Mutating a nanobody against the glycine cleavage system H protein

The target was a bacterial H protein, the lipoyl-bearing carrier of the glycine cleavage system.

Target sequence: MSYPDDRQYTKDHEWIRVAGDTAEVGITDYAQQQLGDVVYVELPDVGAHVKAGEPFGSIESVKAVSELFAPMGGEVVAVNDRLRQHPEVVNSDPHATWMIKVRVADPSEGAGLLDSRRYQELLA

The binding site spanned strands, loops and a helical stretch, mixing acidic side chains with hydrophobic ones. The binder was a nanobody of 118 residues, numbered here sequentially along the chain and not by an antibody scheme.

Starting nanobody: QVQLVESGGGLVQPGGSLRLSCAASGFTLSDYVMTWVRQAPGKGPEWIAVIIRSGRTYRTDSTKGRFTISRDNAKNTLYLQMTSLKPEDTALYYCAKQEDRFGLSYYRGPGTQVTVSS

Structure prediction before any mutation:
Amino acid sequence: MSYPDDRQYTKDHEWIRVAGDTAEVGITDYAQQQLGDVVYVELPDVGAHVKAGEPFGSIESVKAVSELFAPMGGEVVAVNDRLRQHPEVVNSDPHATWMIKVRVADPSEGAGLLDSRRYQELLA
Amino acid sequence: QVQLVESGGGLVQPGGSLRLSCAASGFTLSDYVMTWVRQAPGKGPEWIAVIIRSGRTYRTDSTKGRFTISRDNAKNTLYLQMTSLKPEDTALYYCAKQEDRFGLSYYRGPGTQVTVSS
């Protein structure tokens, strides 16, 4: 699976795609491969505030429970309700499956994130 | 140096209870996702319970809610409270510190044996 050029990545395998003052957050294809079959995703409530590099939620697979970290901070303005009933879409369409949308508080936090090319070099 | 030492295992009758302990040193236990794992003879490892940094806990469905993970941050110690024990709970139980996110690697202790038998 290719890693889209329209977003940025963390070294911890989250992606963030900024559009205007909001951003979508999810996990990469690499992360879902390492997790195996996802059975549950815990997401925050709309209105919650998250900080860059802090957990916004958690993800449970058949192999592990892991925390999900926010690449940039802000207010959660949407959560992906599809994941309540169909967490397996994280496995099949990780780059099409946003988990939260945040209103970005400080766009400069994106300066340390990786583009697709650099993220793929991390994986090599 | 990171170290995890489990204790509290032993032989117990069906229906009994045990409290397993995992003493951690070389790191602050509450800074990491911590997991209890069991491995029965001839079977692969099975995670049982997880506590994340916030203190929220997760349990595998296979134990039917009979096992509870907790931690004492002042003692840097992880616990597994086991109740209503059954012969199928017989296994080596060990605690694990999550090294990489998404389940890539763990540091584990040597474990403590739990044997449930009449």

Each mutant was built on the running best and compared with it. All structures and outcomes were inferred from computational predictions, and none was measured.

In silico, Phe102Ser lowered affinity for the target sharply. Phe102, in the nanobody's CDR3 loop, had nestled among the target's His13, Ile27, Ala31, Leu35, Ser66 and Leu68, a largely hydrophobic pocket well suited to an aromatic ring. With serine, the nanobody could not be placed reliably on the target, probably because so small and polar a side chain could not fill that space.

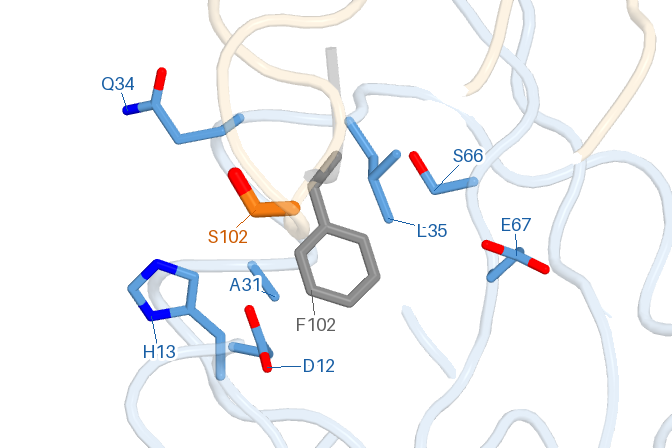
Phe102Ser, with the old side chain in gray, the new one in orange, and target residues including His13, Ala31 and Leu35 in blue. These views use one predicted model apiece and draw its polar contacts as dashes; some don't hold up in repeat predictions, and the text doesn't count them.

Predicted affinity after Arg101Pro stood above that of the running best. This CDR3 arginine had lain against the target's Asp12 and Phe69 and formed salt bridges with Asp12 and Glu14. Proline kept only the packing against Asp12, but contacts appeared elsewhere: the nanobody's Tyr58 met target Tyr40, its Gln98 hydrogen-bonded to target Ser66, and its Leu104 reached target Tyr30. Proline restricts the backbone, so it may have held the loop in a shape worth more than the salt bridges. The mutation was carried forward.

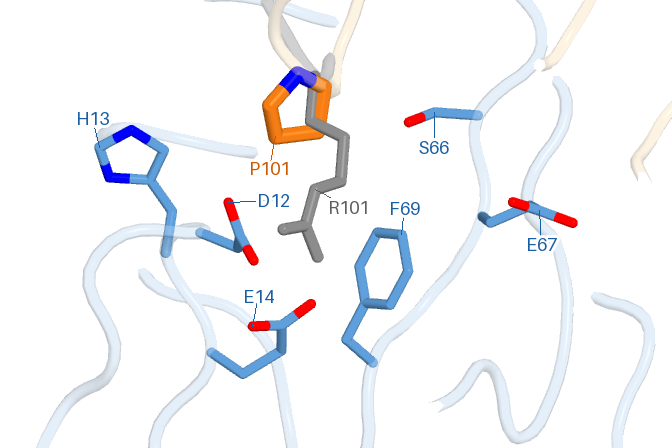
Arg101Pro beside the target's Asp12, Glu14 and Phe69.

Val33Ile, applied to this new running best, yielded a much looser predicted binder. Valine in CDR1 had rested on the target's Glu67, and isoleucine touched Ser66 as well. However, the hydrogen bonds from the nanobody's Arg53 backbone to target Glu67 and from its Gln98 to target Ser66 disappeared, as did its Leu104 contact with target Tyr30. The extra bulk seemed to nudge the interface out of alignment.

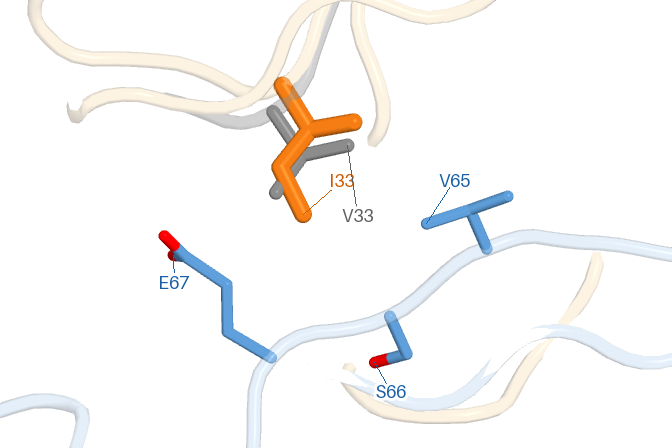
Val33Ile with the target's Val65, Ser66 and Glu67.

Once Tyr58His was made, the nanobody was expected to grip the target far more loosely than the running best did. The CDR2 tyrosine had hydrogen-bonded to the target's Ser58 while contacting Tyr40, Glu60 and Val65. Histidine still met Tyr40 and Val65, but bonded to Glu60 instead. Its shorter reach probably cost it the link to Ser58, and the new bond did not appear to compensate.

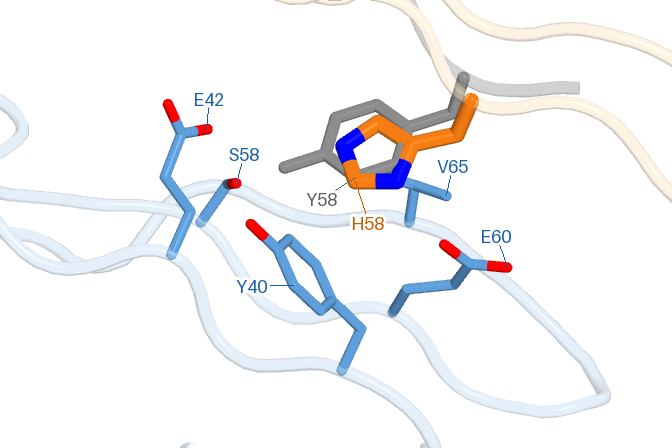
Tyr58His among the target's Tyr40, Ser58, Glu60 and Val65.

Next came Pro101Lys. It hurt predicted binding badly. Like proline, lysine touched the target's Asp12, and it added a salt bridge to Glu14, hydrogen bonds to the backbones of Asp12 and Glu67, and a bond from its own backbone to Ser66. Meanwhile, the nanobody's Phe102 traded target Ile27 for Tyr30 and Gln34, its Trp47 left target Val65, and its Gln98 lost target Ser66. The new polar contacts may have come at the price of a poorer overall fit.

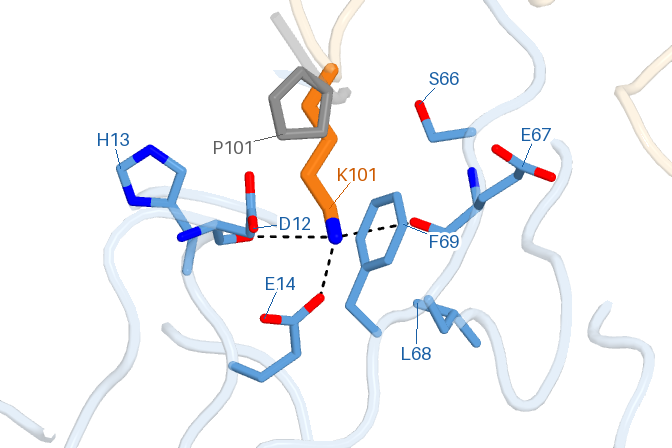
Pro101Lys near the target's Asp12, Glu14, Ser66 and Glu67.

The Val33Arg mutant was computed to be strongly affinity-lowering. Valine had sat against the target's Glu67, so a positive charge might have looked like a natural partner, yet no dependable bound arrangement emerged. Arginine was plausibly too long for the space, whatever its charge could offer.

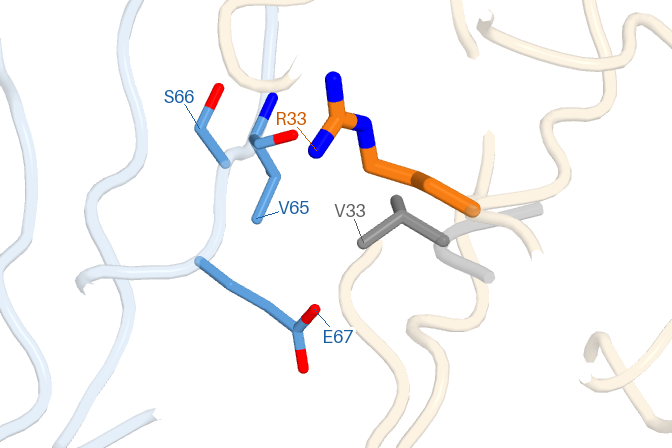
Val33Arg alongside the target's Val65, Ser66 and Glu67.

In silico, Gln98Tyr cut affinity by a wide margin. The CDR3 glutamine had hydrogen-bonded to the target's Ser66 and the backbone of Val65, a job suited to a flexible side chain tipped with an amide. The mutant's position on the target was uncertain, suggesting that a rigid ring could not be accommodated there.

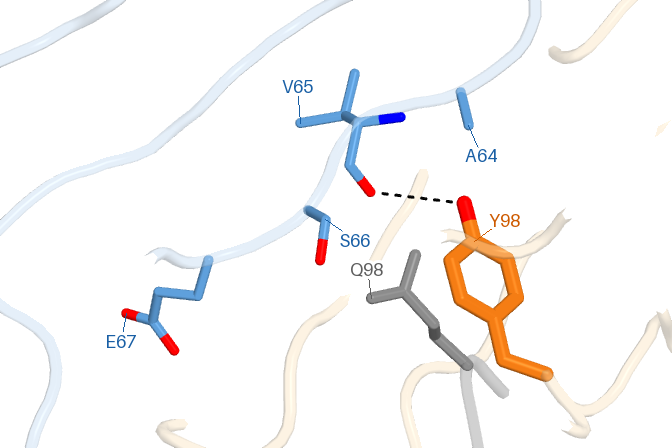
Gln98Tyr with the target's Ala64, Val65, Ser66 and Glu67.

Modelled affinity after Arg53Leu stood far below that of the running best. Arg53, in CDR2, had leaned on the target's Pro55 and Glu67 and bonded to Glu67 through its backbone. Leucine preserved the Glu67 contacts but lost Pro55, and the nanobody's Val33 parted from Glu67. A branched hydrophobic group was probably a poor neighbour for that carboxylate.

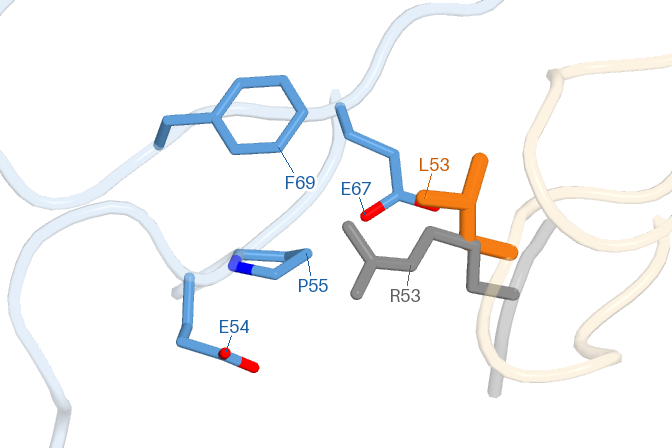
Arg53Leu next to the target's Pro55 and Glu67.

Gln98Asn yielded a far looser binder in the prediction. Asparagine carries the same amide as glutamine on a chain one carbon shorter. It only grazed the target's Val65, without the hydrogen bonds to Val65 and Ser66, which pointed to reach as the problem. The nanobody's Tyr58 also lost touch with target Glu60, and its Leu104 with target Tyr30.

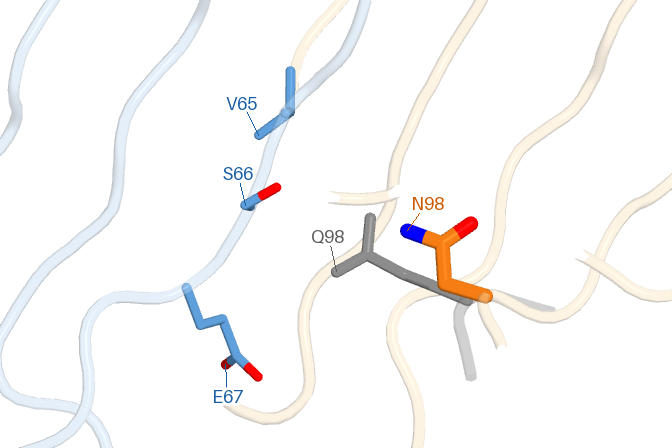
Gln98Asn beside the target's Val65 and Ser66.

With Arg53Ser in place, the nanobody was expected to grip the target more tightly than the running best did. Serine gave up arginine's packing on the target's Pro55 and Glu67, kept the backbone hydrogen bond to Glu67, and added one from its side chain. A small hydroxyl group can donate directly to a carboxylate with little flexibility to lose, which may explain the gain. Ser53 joined Pro101 in the running best.

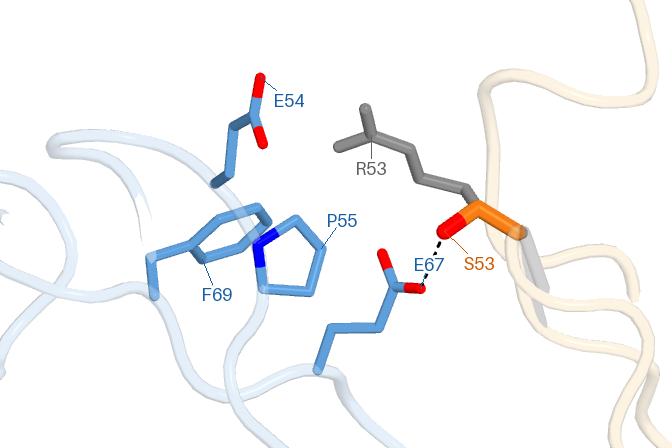
Arg53Ser next to the target's Pro55 and Glu67.

Then there was Phe102His. It hurt predicted binding. Histidine retained phenylalanine's contacts with the target's His13, Ala31 and Ser66, including the backbone hydrogen bond to Ser66, but lost Ile27, Leu35, Ile59 and Leu68. All the lost partners were hydrophobic, so the smaller, more polar ring seemed to satisfy only part of the pocket.

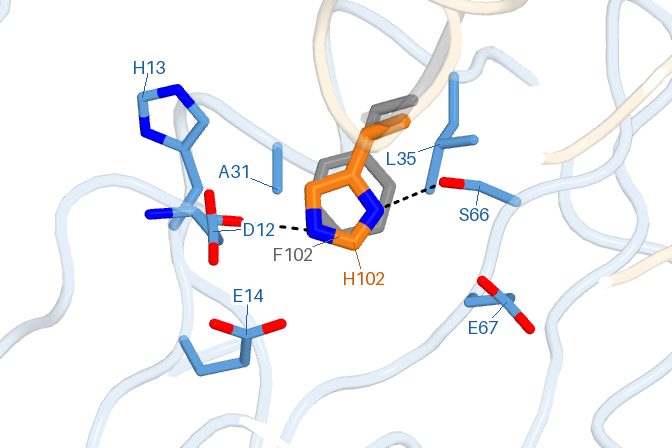
Phe102His among the target's His13, Ala31, Leu35 and Ser66.

The Phe102Thr mutant was classed by the prediction as severely affinity-lowering. Of phenylalanine's partners on the target, threonine kept only His13, otherwise touching Tyr30 and Gln34. The backbone bond to target Ser66 now came from the nanobody's Pro101. Threonine, like serine, suffered a larger setback than histidine, consistent with a pocket that needed both bulk and hydrophobic surface.

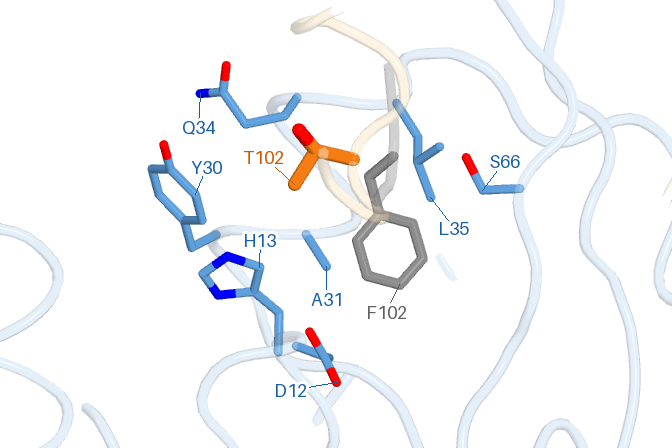
Phe102Thr with the target's His13, Tyr30 and Gln34.

In silico, Tyr58Ile reduced affinity steeply. Tyrosine had spread across the target's Tyr40, Ser58, Glu60 and Val65 and hydrogen-bonded to Ser58, whereas isoleucine reached only Val65. The nanobody's Arg56 also lost its hydrogen bond to target Tyr40. Together with the histidine mutant, this suggested that the surface favored a broad ring bearing a hydroxyl.

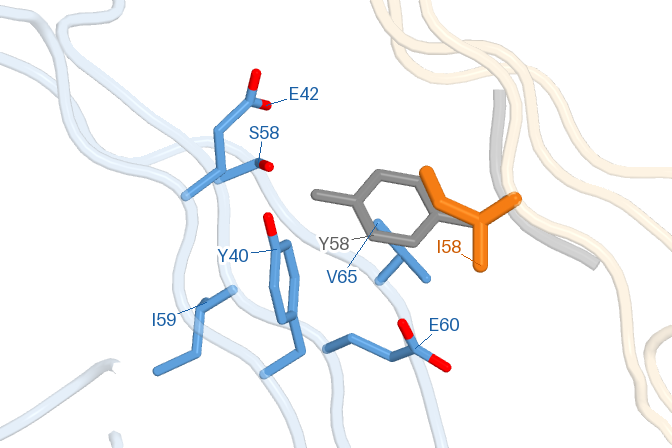
Tyr58Ile near the target's Tyr40, Ser58, Glu60 and Val65.

Computed affinity after Val33Tyr fell far below that of the running best. In place of valine's modest contact with the target's Glu67, there was no trustworthy complex to inspect. Crowding was the likeliest cause, since isoleucine, arginine and tyrosine differ widely in chemistry but are all larger than valine.

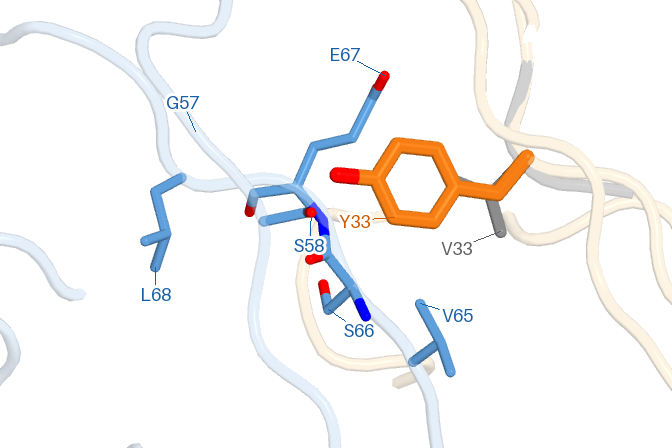
Val33Tyr laid onto the earlier design's pose, with target residues including Val65, Ser66 and Glu67.

Gln98Tyr, applied this time to the binder carrying Ser53, yielded a much looser predicted binder. Glutamine had still been bonding to the target's Val65 backbone and Ser66, and tyrosine again left the docking unresolved. The change in CDR2 had apparently done nothing to make room for a ring here.

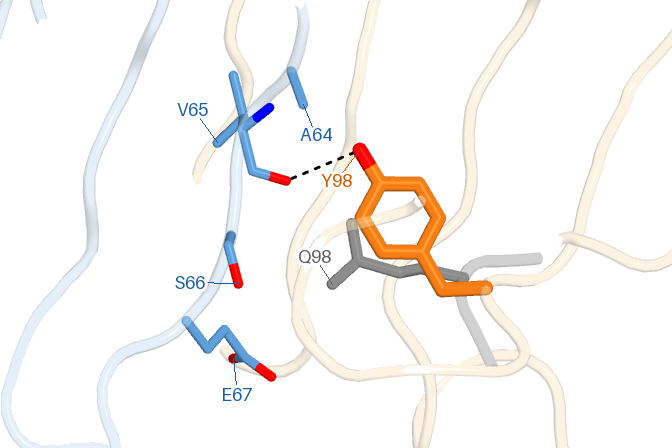
Gln98Tyr shown with the target's Ala64 through Glu67.

Once Gln98Ile was made, the modelled grip on the target was far weaker than that of the running best. Isoleucine's side chain could not reproduce glutamine's hydrogen bonds to the target's Val65 and Ser66, and it found no lasting contact of its own. The nanobody's Pro101 gained a backbone bond to target Ser66, which was seemingly no substitute.

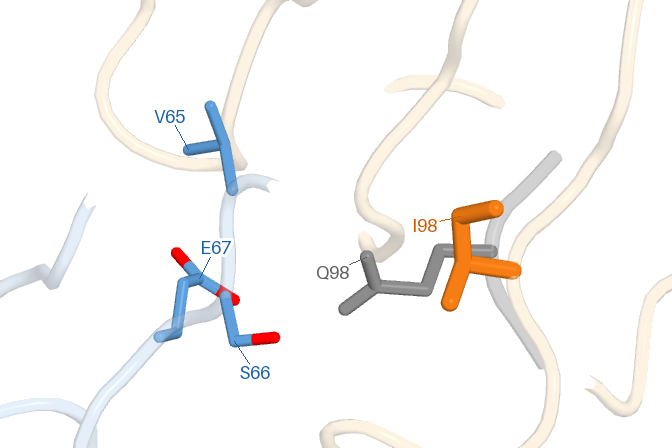
Gln98Ile beside the target's Val65, Ser66 and Glu67.

Consider Arg56Tyr. It weakened predicted binding. The CDR2 arginine had lain along the target's Tyr40 and Glu42, with a hydrogen bond to the former and a salt bridge to the latter. Tyrosine merely rested against Glu42, so losing the charge pairing and the link to Tyr40 probably accounted for the drop.

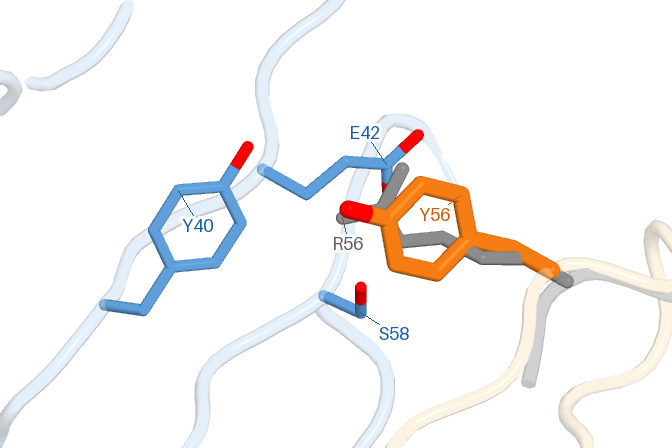
Arg56Tyr with the target's Tyr40, Glu42 and Ser58.

The Val50Ile mutant was predicted to be strongly affinity-lowering. Both side chains at this CDR2 position touched the target's Val65, and the only contact lost was between the nanobody's Tyr58 and target Tyr40. The added carbon may have disturbed a snug fit, but the contacts did not explain so large an effect.

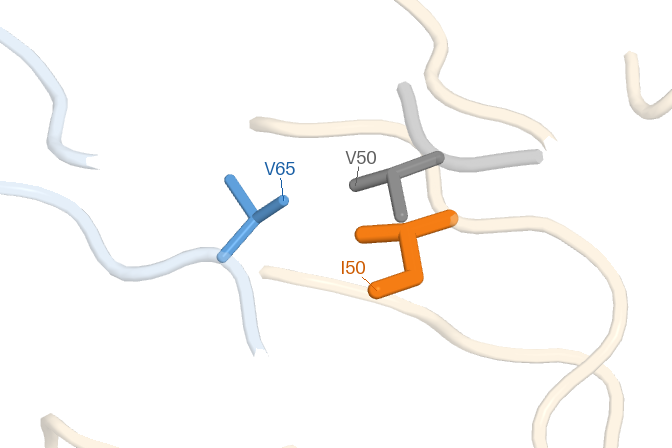
Val50Ile next to the target's Val65.

The best design overall carried Arg101Pro and Arg53Ser. It was predicted to bind far better than the starting nanobody, and its interface was modelled with confidence.

Final nanobody: QVQLVESGGGLVQPGGSLRLSCAASGFTLSDYVMTWVRQAPGKGPEWIAVIISSGRTYRTDSTKGRFTISRDNAKNTLYLQMTSLKPEDTALYYCAKQEDPFGLSYYRGPGTQVTVSS

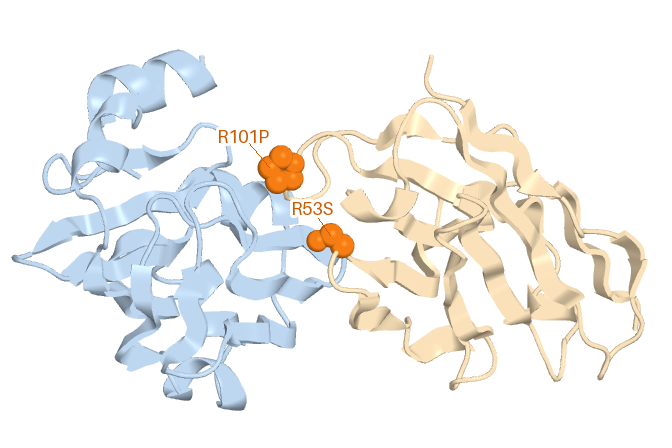
The whole final complex, with the target in pale blue, the nanobody in pale orange, and its Ser53 and Pro101 side chains as orange spheres.

For this target, the predictions favored a large hydrophobic ring at binder position 102, filling the pocket lined by the target's Ile27, Ala31, Leu35, Ile59 and Leu68. They favored glutamine at binder position 98, long and polar enough to bond with target Val65 and Ser66, tyrosine at 58 to reach target Ser58, and arginine at 56 to pair with target Glu42. The nanobody's Trp47, Ile52 and Leu104 also lined the interface, but were never varied.

Despite the acidic surface, positive charge was not preferred everywhere. Proline did better than arginine or lysine at binder position 101, perhaps by shaping CDR3, and serine did best of the residues tried at 53, hydrogen-bonding to target Glu67. The predictions argued against enlarging the binder's Val33 or Val50, placing leucine at 53, shrinking its aromatic side chains at 58 and 102, and adding polar contacts at the expense of the surrounding fit.